Designing a nanobody against a DUF4142 domain-containing protein

The target is a DUF4142 domain-containing protein from Pseudomonadota, or possibly one domain of it. Its site is mostly helical, with small, alanine-rich surfaces alongside polar and acidic side chains.

Target sequence: MQRHLLIAASALALAACGQQTTTETAESQLEQPAAMQQAAMSASEFIQTVAASDAFEIQSSELATQRGSRQDVKDFAAQMVTGHRQTTQELTQLTSANNLPAPTPQLNATQQTSLDNLRNQTGQAFDDAYLDAQVAAHENAVRTFEQYAASGEAGPLRDWAQRTLPNLRQHLQHAQGLENAT

Starting nanobody (VHH) sequence: QVQLQESGGGLVMTGGSLRLSCAVSGRIRSIKSMAWFRQAPGKEREFVSGMNLIDDSTYSADSVKDRFTISRDKTKNTVYLQMNSLKPEDTAVYYCAAIRMYADLKELTAGDLNYWGQGTQVTVSS

This is the structural model for those sequences.
């Protein structure tokens, strides 16, 4: 979806949806700044971004399996631990088999701050903060995988990104559904 | 889920002031941190100023910390960037951005942010 190239900033009415707002046609294509849509991500950048994302998902979800108050949140968290451990294992095997840099599961500063914040929450406040973090993390993951699947160097890593993307979209939709269930 | 809309950009003389506004709508209670970024022609986006909404703590880039102030109006769901003593090097498209996680503002990068506005042009002339 990459027409976002030269479109300058414009006030866009009601770009309120996954669809762009309909009030300004060419200028609706300017809703996302060109700076957010980098042309290509290196294999190394993708590997490390995914490794950090998985580490955050696993650690925050392990916490949620213990600290979650809603059973559906705890069930989702268990699925995230299992699914992202599998993603990390697949990435580790793929990078080793293709002489690519090994993934290093290091949280970035914001991921660490978010995890520390979750540790200070209980009850419904924990569930709300956890689901906010889950939606944010999965939105970032979907965007990262979309970028690499579209523009990454051809090969097994890009193919893997393409195959994994539907699962990440499903995780995102699930987290969003849990937010809306009150 | 979250929509951001900037306003208040324009043409201003060196030494002048502008106040940018970022109106937040949608799932407002989920937003934990907000920031202003800017992109000058031929340059990458750079962090300008940010705020954690739980405690209103702020952090601004060294190049602007004595001239720009981030603030918010909780009742209007609006975040502001007050820009004083503007210089030609402040000319850029300014973007409002948000994340649903509490950020380490000193280490915040564009890749951390989930939601972005469309940007507003600020041009500082002699």
């Amino acid at each position: 979806m990459q027409r976002h190239l030269l479109i300058a900033a414009s006030a866009l009415a009601l770009a309120a949806c996954g669809q762009q707002t309909t009030t300004e046609t060419a200028e609706s294509q300017l809703e996302q700044p060109a700076a957010m849509q980098q042309a290509a991500m290196s294999a190394s950048e993708f590997i490390q971004t995914v490794a950090a994302s998985d580490a955050f998902e696993i650690q925050s979800s392990e916490l949620a399996t213990q600290r979650g108050s809603r059973q559906d949140v705890k069930d989702f968290a268990a699925q995230m631990v299992t699914g992202h451990r599998q993603t990390t294992q697949e990435l580790t095997q793929l990078t080793s088999a293709n002489n690519l840099p090994a993934p290093t599961p290091q949280l970035n500063a914001t991921q660490q701050t978010s995890l520390d914040n979750l540790r200070n929450q209980t009850g419904q406040a924990f569930d709300d903060a956890y689901l906010d973090a889950q939606v944010a993390a999965h939105e970032n993951a979907v965007r990262t995988f979309e970028q690499y699947a579209a523009s990454g160097e051809a090969g097994p890593l890009r193919d893997w990104a393409q195959r994994t993307l539907p699962n990440l979209r499903q995780h995102l939709q699930h987290a969003q559904g849990l937010e809306n269930a009150t | 889920q979250v929509q951001l809309q900037e306003s208040g950009g324009g043409l201003v003389m060196t030494g002048g002031s502008l106040r940018l506004s970022c109106a937040v709508s949608g799932r407002i209670r989920s937003i934990k941190s907000m920031a202003w970024f800017r992109q000058a022609p031929g340059k990458e986006r750079e962090f300008v100023s940010g705020m954690n909404l739980i405690d209103d703590s702020t952090y601004s880039a060294d190049s602007v910390k004595d001239r720009f102030t981030i603030s918010r109006d909780k009742t209007k769901n609006t975040v502001y960037l007050q820009m004083n003593s503007l210089k030609p090097e402040d000319t850029a498209v300014y973007y409002c951005a948000a994340i649903r996680m509490y950020a380490d503002l000193k280490e915040l990068t564009a890749g951390d942010l989930n939601y972005w506005g469309q940007g507003t042009q600020v041009t500082v002339s002699s």

Every structure and every change in binding described here comes from a computer model, and none is measured. Residues are numbered sequentially along each chain, not by an antibody scheme. The binder meets the target through its CDR1 and CDR3 loops. Each variant carries substitutions in the binder and is compared with its parent, the best design so far.

1. What does glutamate in place of Tyr102 do in CDR3? Predicted binding is much weaker. The parent's tyrosine rests against target Asn117, whereas the variant has no reliable placement on the target. Trading a broad ring for a negative charge may cost packing and suit this acidic site poorly.

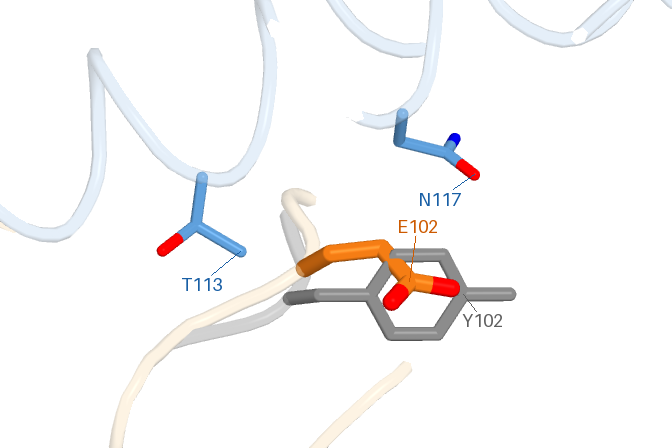
Glutamate (orange) in place of binder Tyr102 (gray), with target Thr113 and Asn117 in blue. Only one of the repeated predictions is pictured each time, with dashes for its possible hydrogen bonds; a bond that most other predictions lack is treated as absent in the text.

2. How does CDR3 fare with glutamate in place of Gly111 and methionine in place of Leu113? The pair is far inferior by the score. Both original residues graze target Arg143, and the glycine also brushes Asn140. The variant cannot be placed with confidence. Losing glycine's flexibility could disturb the loop, but neither substitution is tested alone.

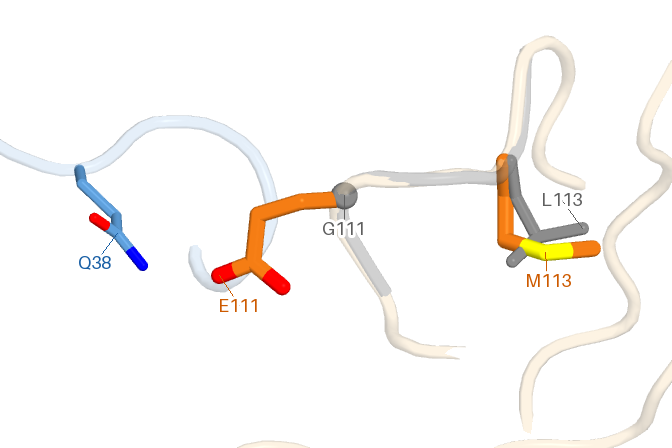
Glutamate and methionine in place of binder Gly111 and Leu113, overlaid on the parent's pose, with target Gln38.

3. What follows from valine in place of Asp104, also in CDR3? It is expected to reduce affinity greatly. The aspartate lies against target Ala109, and with valine no dependable complex emerges. A side chain that branches close to the backbone may fit this spot badly.

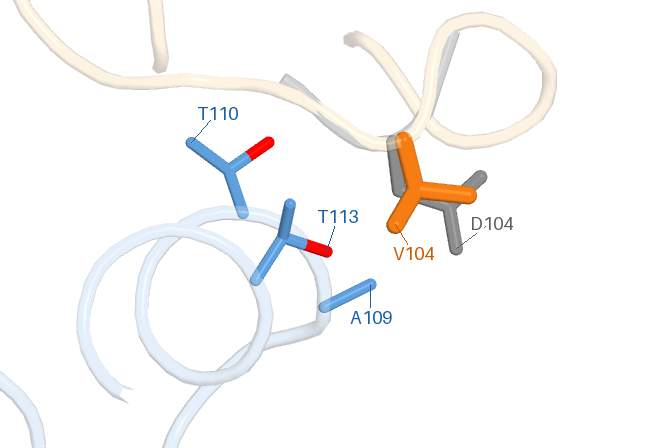
Valine in place of binder Asp104, overlaid on the parent's pose, with target Ala109, Thr110 and Thr113.

4. What about lysine in place of Arg27 in CDR1, with tyrosine in place of Asn114 in CDR3? Predicted binding is far weaker. The arginine forms a salt bridge with target Glu179 and hydrogen-bonds to its backbone, while the asparagine meets target Ala136 and bonds to Asn140. The variant's position is uncertain. Lysine keeps the charge but offers fewer hydrogen-bonding options, and tyrosine is much bulkier, so either could be responsible.

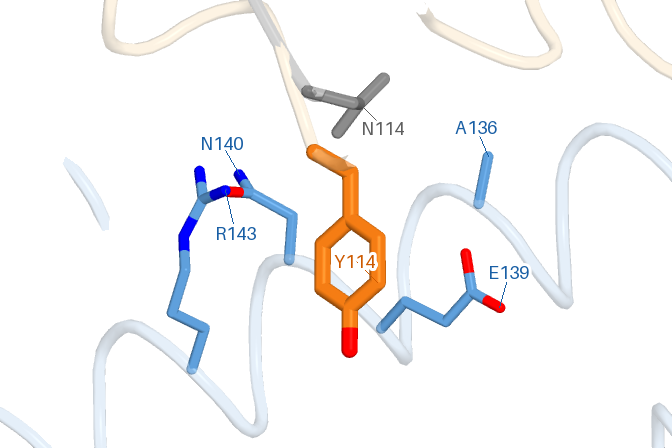
Tyrosine in place of binder Asn114, with target Ala136, Glu139, Asn140 and Arg143.

5. What happens with asparagine in place of Arg100 and glutamine in place of Tyr102? By the score, this CDR3 variant is greatly inferior. The arginine lies along target Asp132 and Val135 and forms salt bridges with Asp132 and Glu179, while the tyrosine meets target Asn117. No convincing complex remains, plausibly because a complementary charge and a packing surface go together.

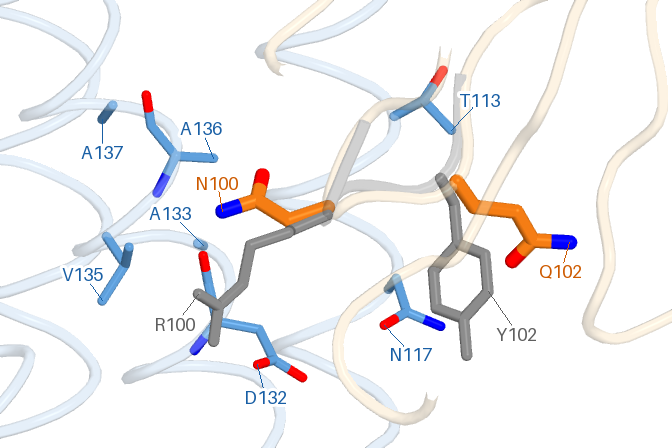
Asparagine and glutamine in place of binder Arg100 and Tyr102, overlaid on the parent's pose, with target residues including Asn117, Asp132 and Val135.

6. How do threonine in place of Ala103 and serine in place of Asp112 affect the design? They are expected to reduce affinity sharply. In the parent's CDR3, the alanine skims target Thr110 and Thr113, and the aspartate skims target Asn108, Thr110 and Asn140. Such light contacts do not explain why the variant lacks a reliable pose.

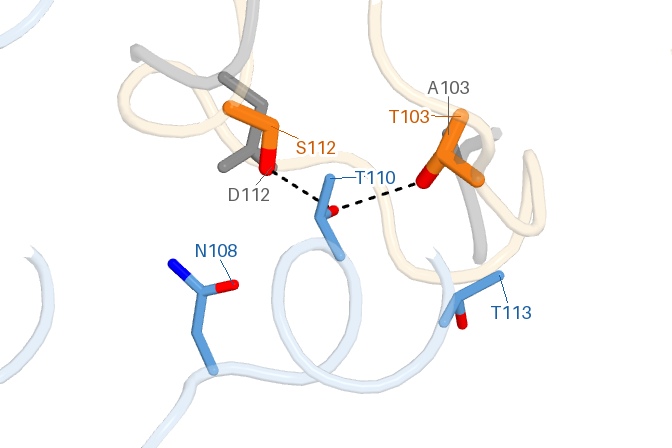
Threonine and serine in place of binder Ala103 and Asp112, with target Asn108, Thr110 and Thr113.

7. What is the effect of glycine in place of Arg100? Predicted binding is weaker. The salt bridges to target Asp132 and Glu179 disappear, leaving only faint contact, and the binder shifts. Its Asn114 loses the hydrogen bond to target Asn140 and gains a backbone bond with Arg143. Binder Arg29 reaches the backbone of target Glu179, and binder Tyr102 meets target Thr113, but these gains apparently cannot replace the charge pairing.

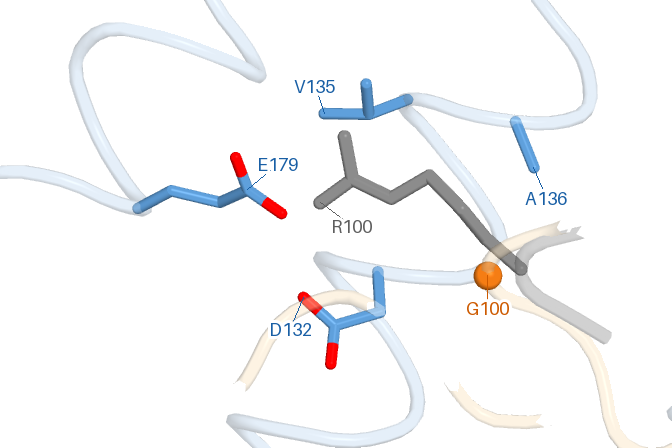
Glycine in place of binder Arg100, with target Asp132, Val135, Ala136 and Glu179.

8. What comes of leucine in place of Ser30 in CDR1, with tryptophan in place of Tyr102? The result is far inferior by the score, with no trustworthy placement. Leucine cannot reproduce the serine's hydrogen bond to target Asp132, and tryptophan may be too large where tyrosine meets target Asn117. Their effects cannot be separated.

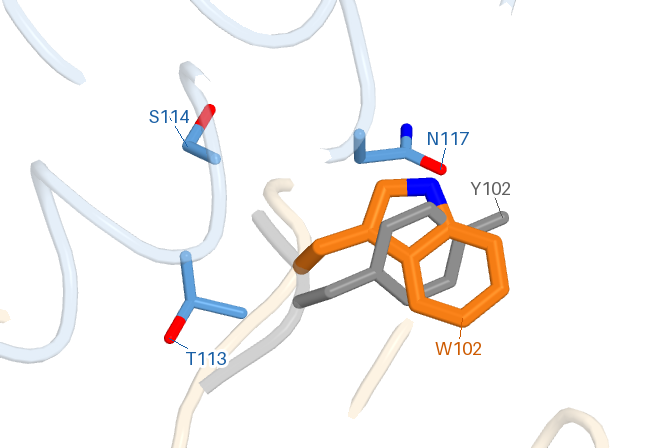
Tryptophan in place of binder Tyr102, with target Thr113, Ser114 and Asn117.

9. How does glutamate in place of Asn114 compare? Predicted binding is much weaker. The asparagine sits against target Ala136 and hydrogen-bonds to Asn140, while the variant finds no settled pose. Repulsion from nearby target Glu139 is one possible reason.

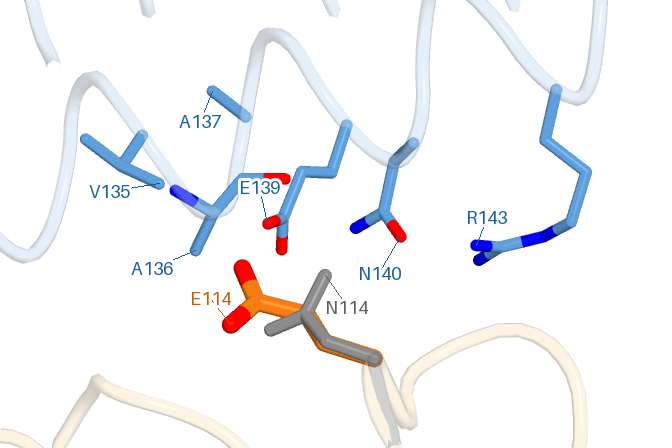
Glutamate in place of binder Asn114, overlaid on the parent's pose, with target residues including Ala136, Glu139 and Asn140.

10. What does asparagine in place of Asp104 do? It is expected to enhance affinity, and this variant becomes the parent. The residue keeps its contact with target Ala109 and adds a backbone hydrogen bond with Thr110, while binder Tyr102 now also leans on target Thr113. Removing the charge with little change in shape may let the loop settle closer.

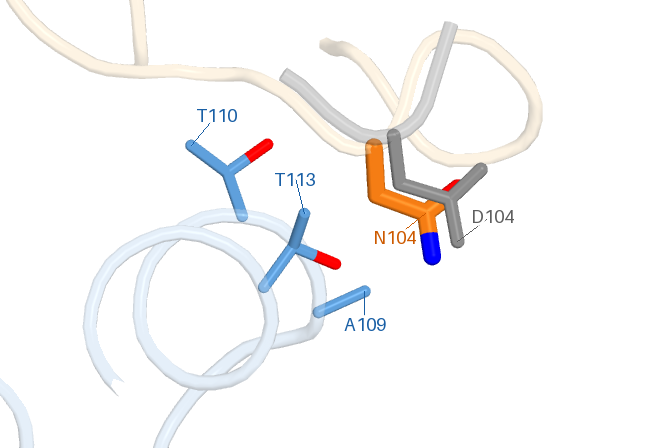
Asparagine in place of binder Asp104, with target Ala109, Thr110 and Thr113.

11. What about glutamate in place of Asp112 and aspartate in place of Tyr115, toward the end of CDR3? Predicted binding is far weaker. In this parent, Asp112 hydrogen-bonds to target Asn108, and the tyrosine both rests on and bonds to target Glu139. The variant cannot be positioned reliably. An acid facing Glu139 would probably be repelled, though the longer side chain at 112 may also matter.

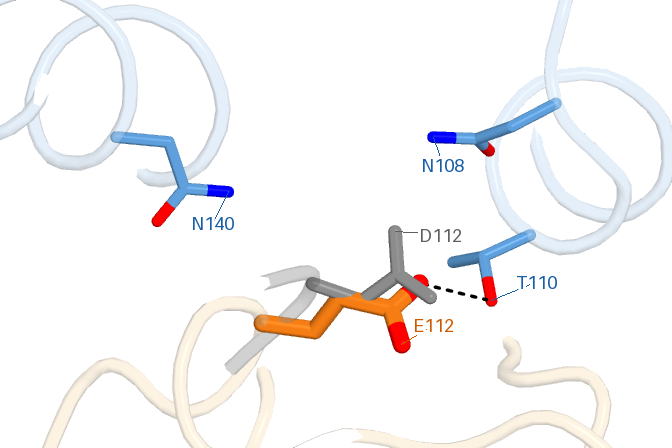
Glutamate in place of binder Asp112, with target Asn108, Thr110 and Asn140.

12. How does the design respond to alanine in place of Asn104 and asparagine in place of Gly111? It is superior by the score, and both substitutions are carried forward. Alanine retains the contact with target Ala109 and the backbone bond with Thr110, so these do not need an amide side chain. Where glycine only brushed target Asn140, asparagine makes a backbone hydrogen bond with target Arg143. Either change could supply the gain.

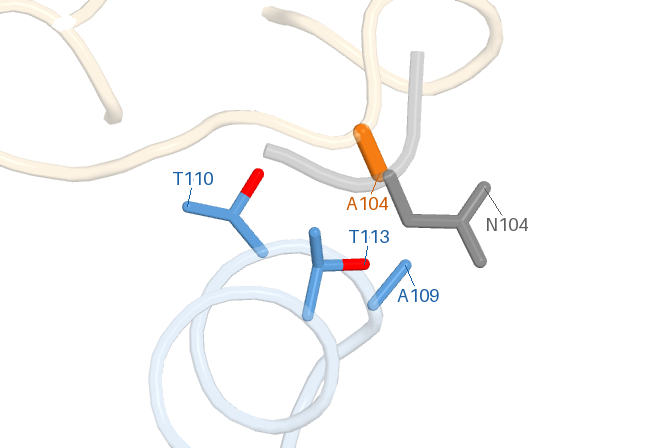
Alanine in place of binder Asn104, with target Ala109, Thr110 and Thr113.

13. What follows from methionine in place of Leu108 in CDR3? Predicted binding is essentially unchanged, and the parent stays. Leucine only grazes target Thr110, and methionine makes no lasting contact, as might be expected at the interface's edge. A new hydrogen bond from binder Asn114 to target Arg143 brings no evident net benefit.

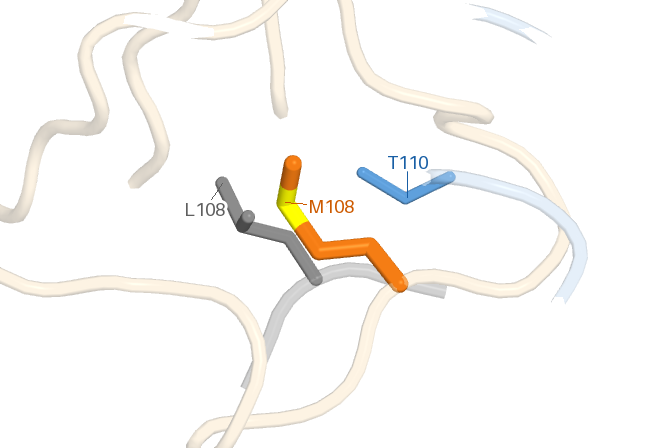
Methionine in place of binder Leu108, with target Thr110.

14. What happens with methionine in place of Tyr102 and serine in place of Asn111? Predicted binding is stronger, making this the new parent. Methionine covers target Thr113 and Asn117 as tyrosine did, so a ring seems unnecessary. Serine gives up the backbone bond with target Arg143 and just brushes Asn140, while binder Asn114 gains a hydrogen bond to target Glu139. The slimmer side chains may help the loop seat itself, but neither can be credited alone.

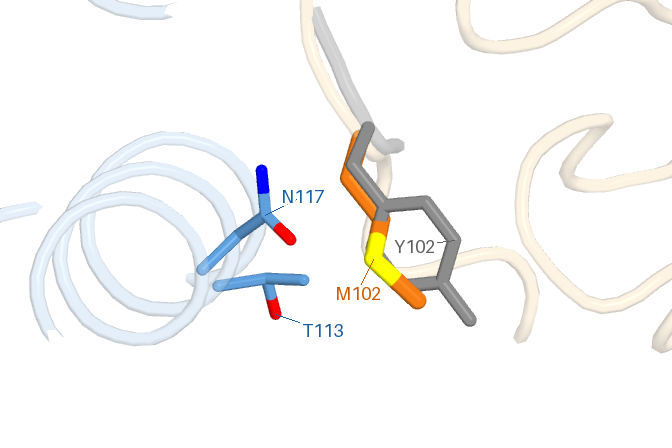
Methionine in place of binder Tyr102, with target Thr113 and Asn117.

15. What is the effect of asparagine in place of Asp112? It is expected to reduce affinity. Light contacts with target Asn108 and Thr110 persist, but the one with Asn140 goes. The binder moves, and its Asn114 loses the bond to target Glu139. Since the two side chains are similar in size, aspartate's charged group may help hold the loop in position.

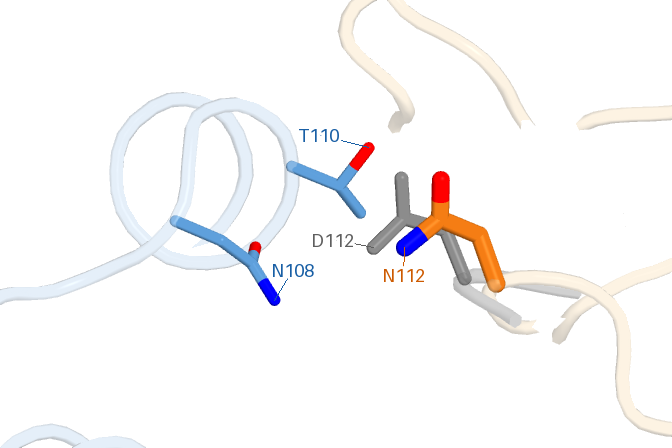
Asparagine in place of binder Asp112, with target Asn108 and Thr110.

16. How do glutamate in place of Asp112 and phenylalanine in place of Tyr115 fare? By the score, they are far inferior. Glutamate gains a hydrogen bond to target Thr110, but phenylalanine, lacking the hydroxyl, loses hold of target Glu139. In the altered pose, binder Asn114 loses its bonds to target Glu139 and the Ala136 backbone, and binder Arg27 trades a bond to target Asn180 for one to the Glu179 backbone. The missing hydroxyl is a plausible cause, though it is not isolated.

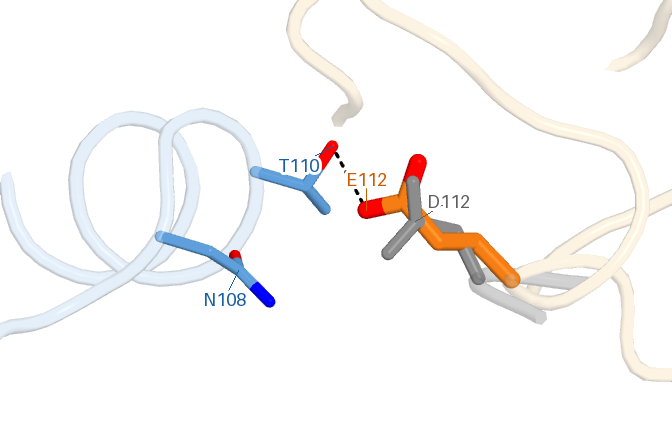
Glutamate in place of binder Asp112, with target Asn108 and Thr110.

17. What does valine in place of Ile99 do in CDR3? Predicted binding is much weaker. Isoleucine only skims target Ala136 and Asn140, and valine has no consistent contact. The binder shifts, bringing its Arg100 and Asn114 against target Ala136. The direct contacts hardly explain so large a loss, so isoleucine may instead support the loop's shape.

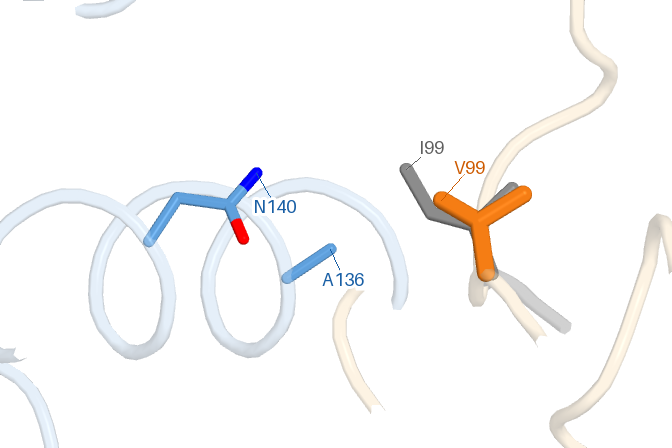
Valine in place of binder Ile99, with target Ala136 and Asn140.

18. What comes of isoleucine in place of Ala103 and aspartate in place of Ala104? The pair is expected to reduce affinity greatly, and no dependable complex emerges. The parent's Ala103 lightly meets target Thr110 and Thr113, where isoleucine may be too bulky. Its Ala104 rests on target Ala109 and has the backbone bond with Thr110 that aspartate lacked in the starting design, so both changes may contribute.

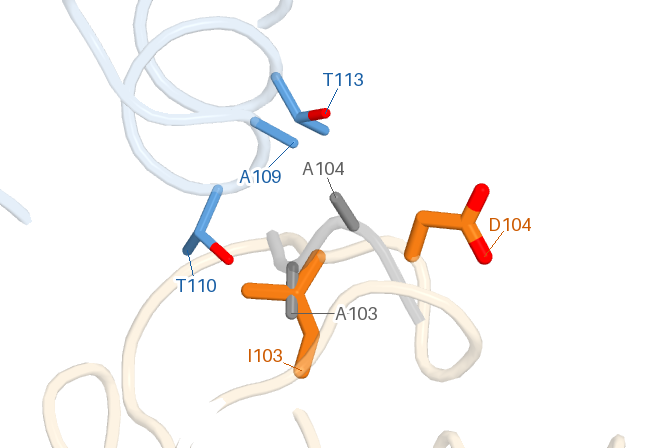
Isoleucine and aspartate in place of binder Ala103 and Ala104, with target Ala109, Thr110 and Thr113.

The best design is variant 14, whose predicted binding is far stronger than the starting design's and whose interface is modelled with confidence. It has methionine in place of Tyr102, alanine in place of Asp104 and serine in place of Gly111.

Final sequence: QVQLQESGGGLVMTGGSLRLSCAVSGRIRSIKSMAWFRQAPGKEREFVSGMNLIDDSTYSADSVKDRFTISRDKTKNTVYLQMNSLKPEDTAVYYCAAIRMMAALKELTASDLNYWGQGTQVTVSS

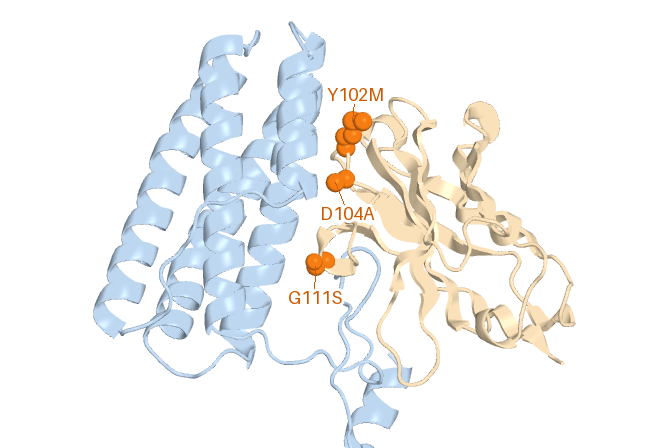
The final complex, with the target in pale blue, the binder in pale orange and the side chains that differ from the start as orange spheres.

The predictions favor a binder that meets the target's acids with positive charge. Binder Arg27 and Arg100 pair with target Glu179, while binder Lys32 and Arg100 pair with target Asp132, which also takes a hydrogen bond from binder Ser30. For packing, binder Met101, never varied here, lies against target Phe56, Ser114, Ala133 and Ala136. Methionine or tyrosine at binder position 102 covers target Thr113 and Asn117. Position 104 suits a small, neutral alanine or asparagine, which joins binder Glu107 against target Ala109. Around target Glu139 and Asn140, the favored partners are the binder's neutral hydrogen-bonding residues, Asn114 and Tyr115.

The predictions argue against acids at binder positions 102, 104 and 114, valine at 104, and removal of Arg100. Added bulk at 103 and replacement of Tyr115 also look unfavorable, though only paired substitutions test them. Finally, they favor keeping binder Ile99 and Asp112, where even conservative changes weaken predicted binding despite scant contact with the target.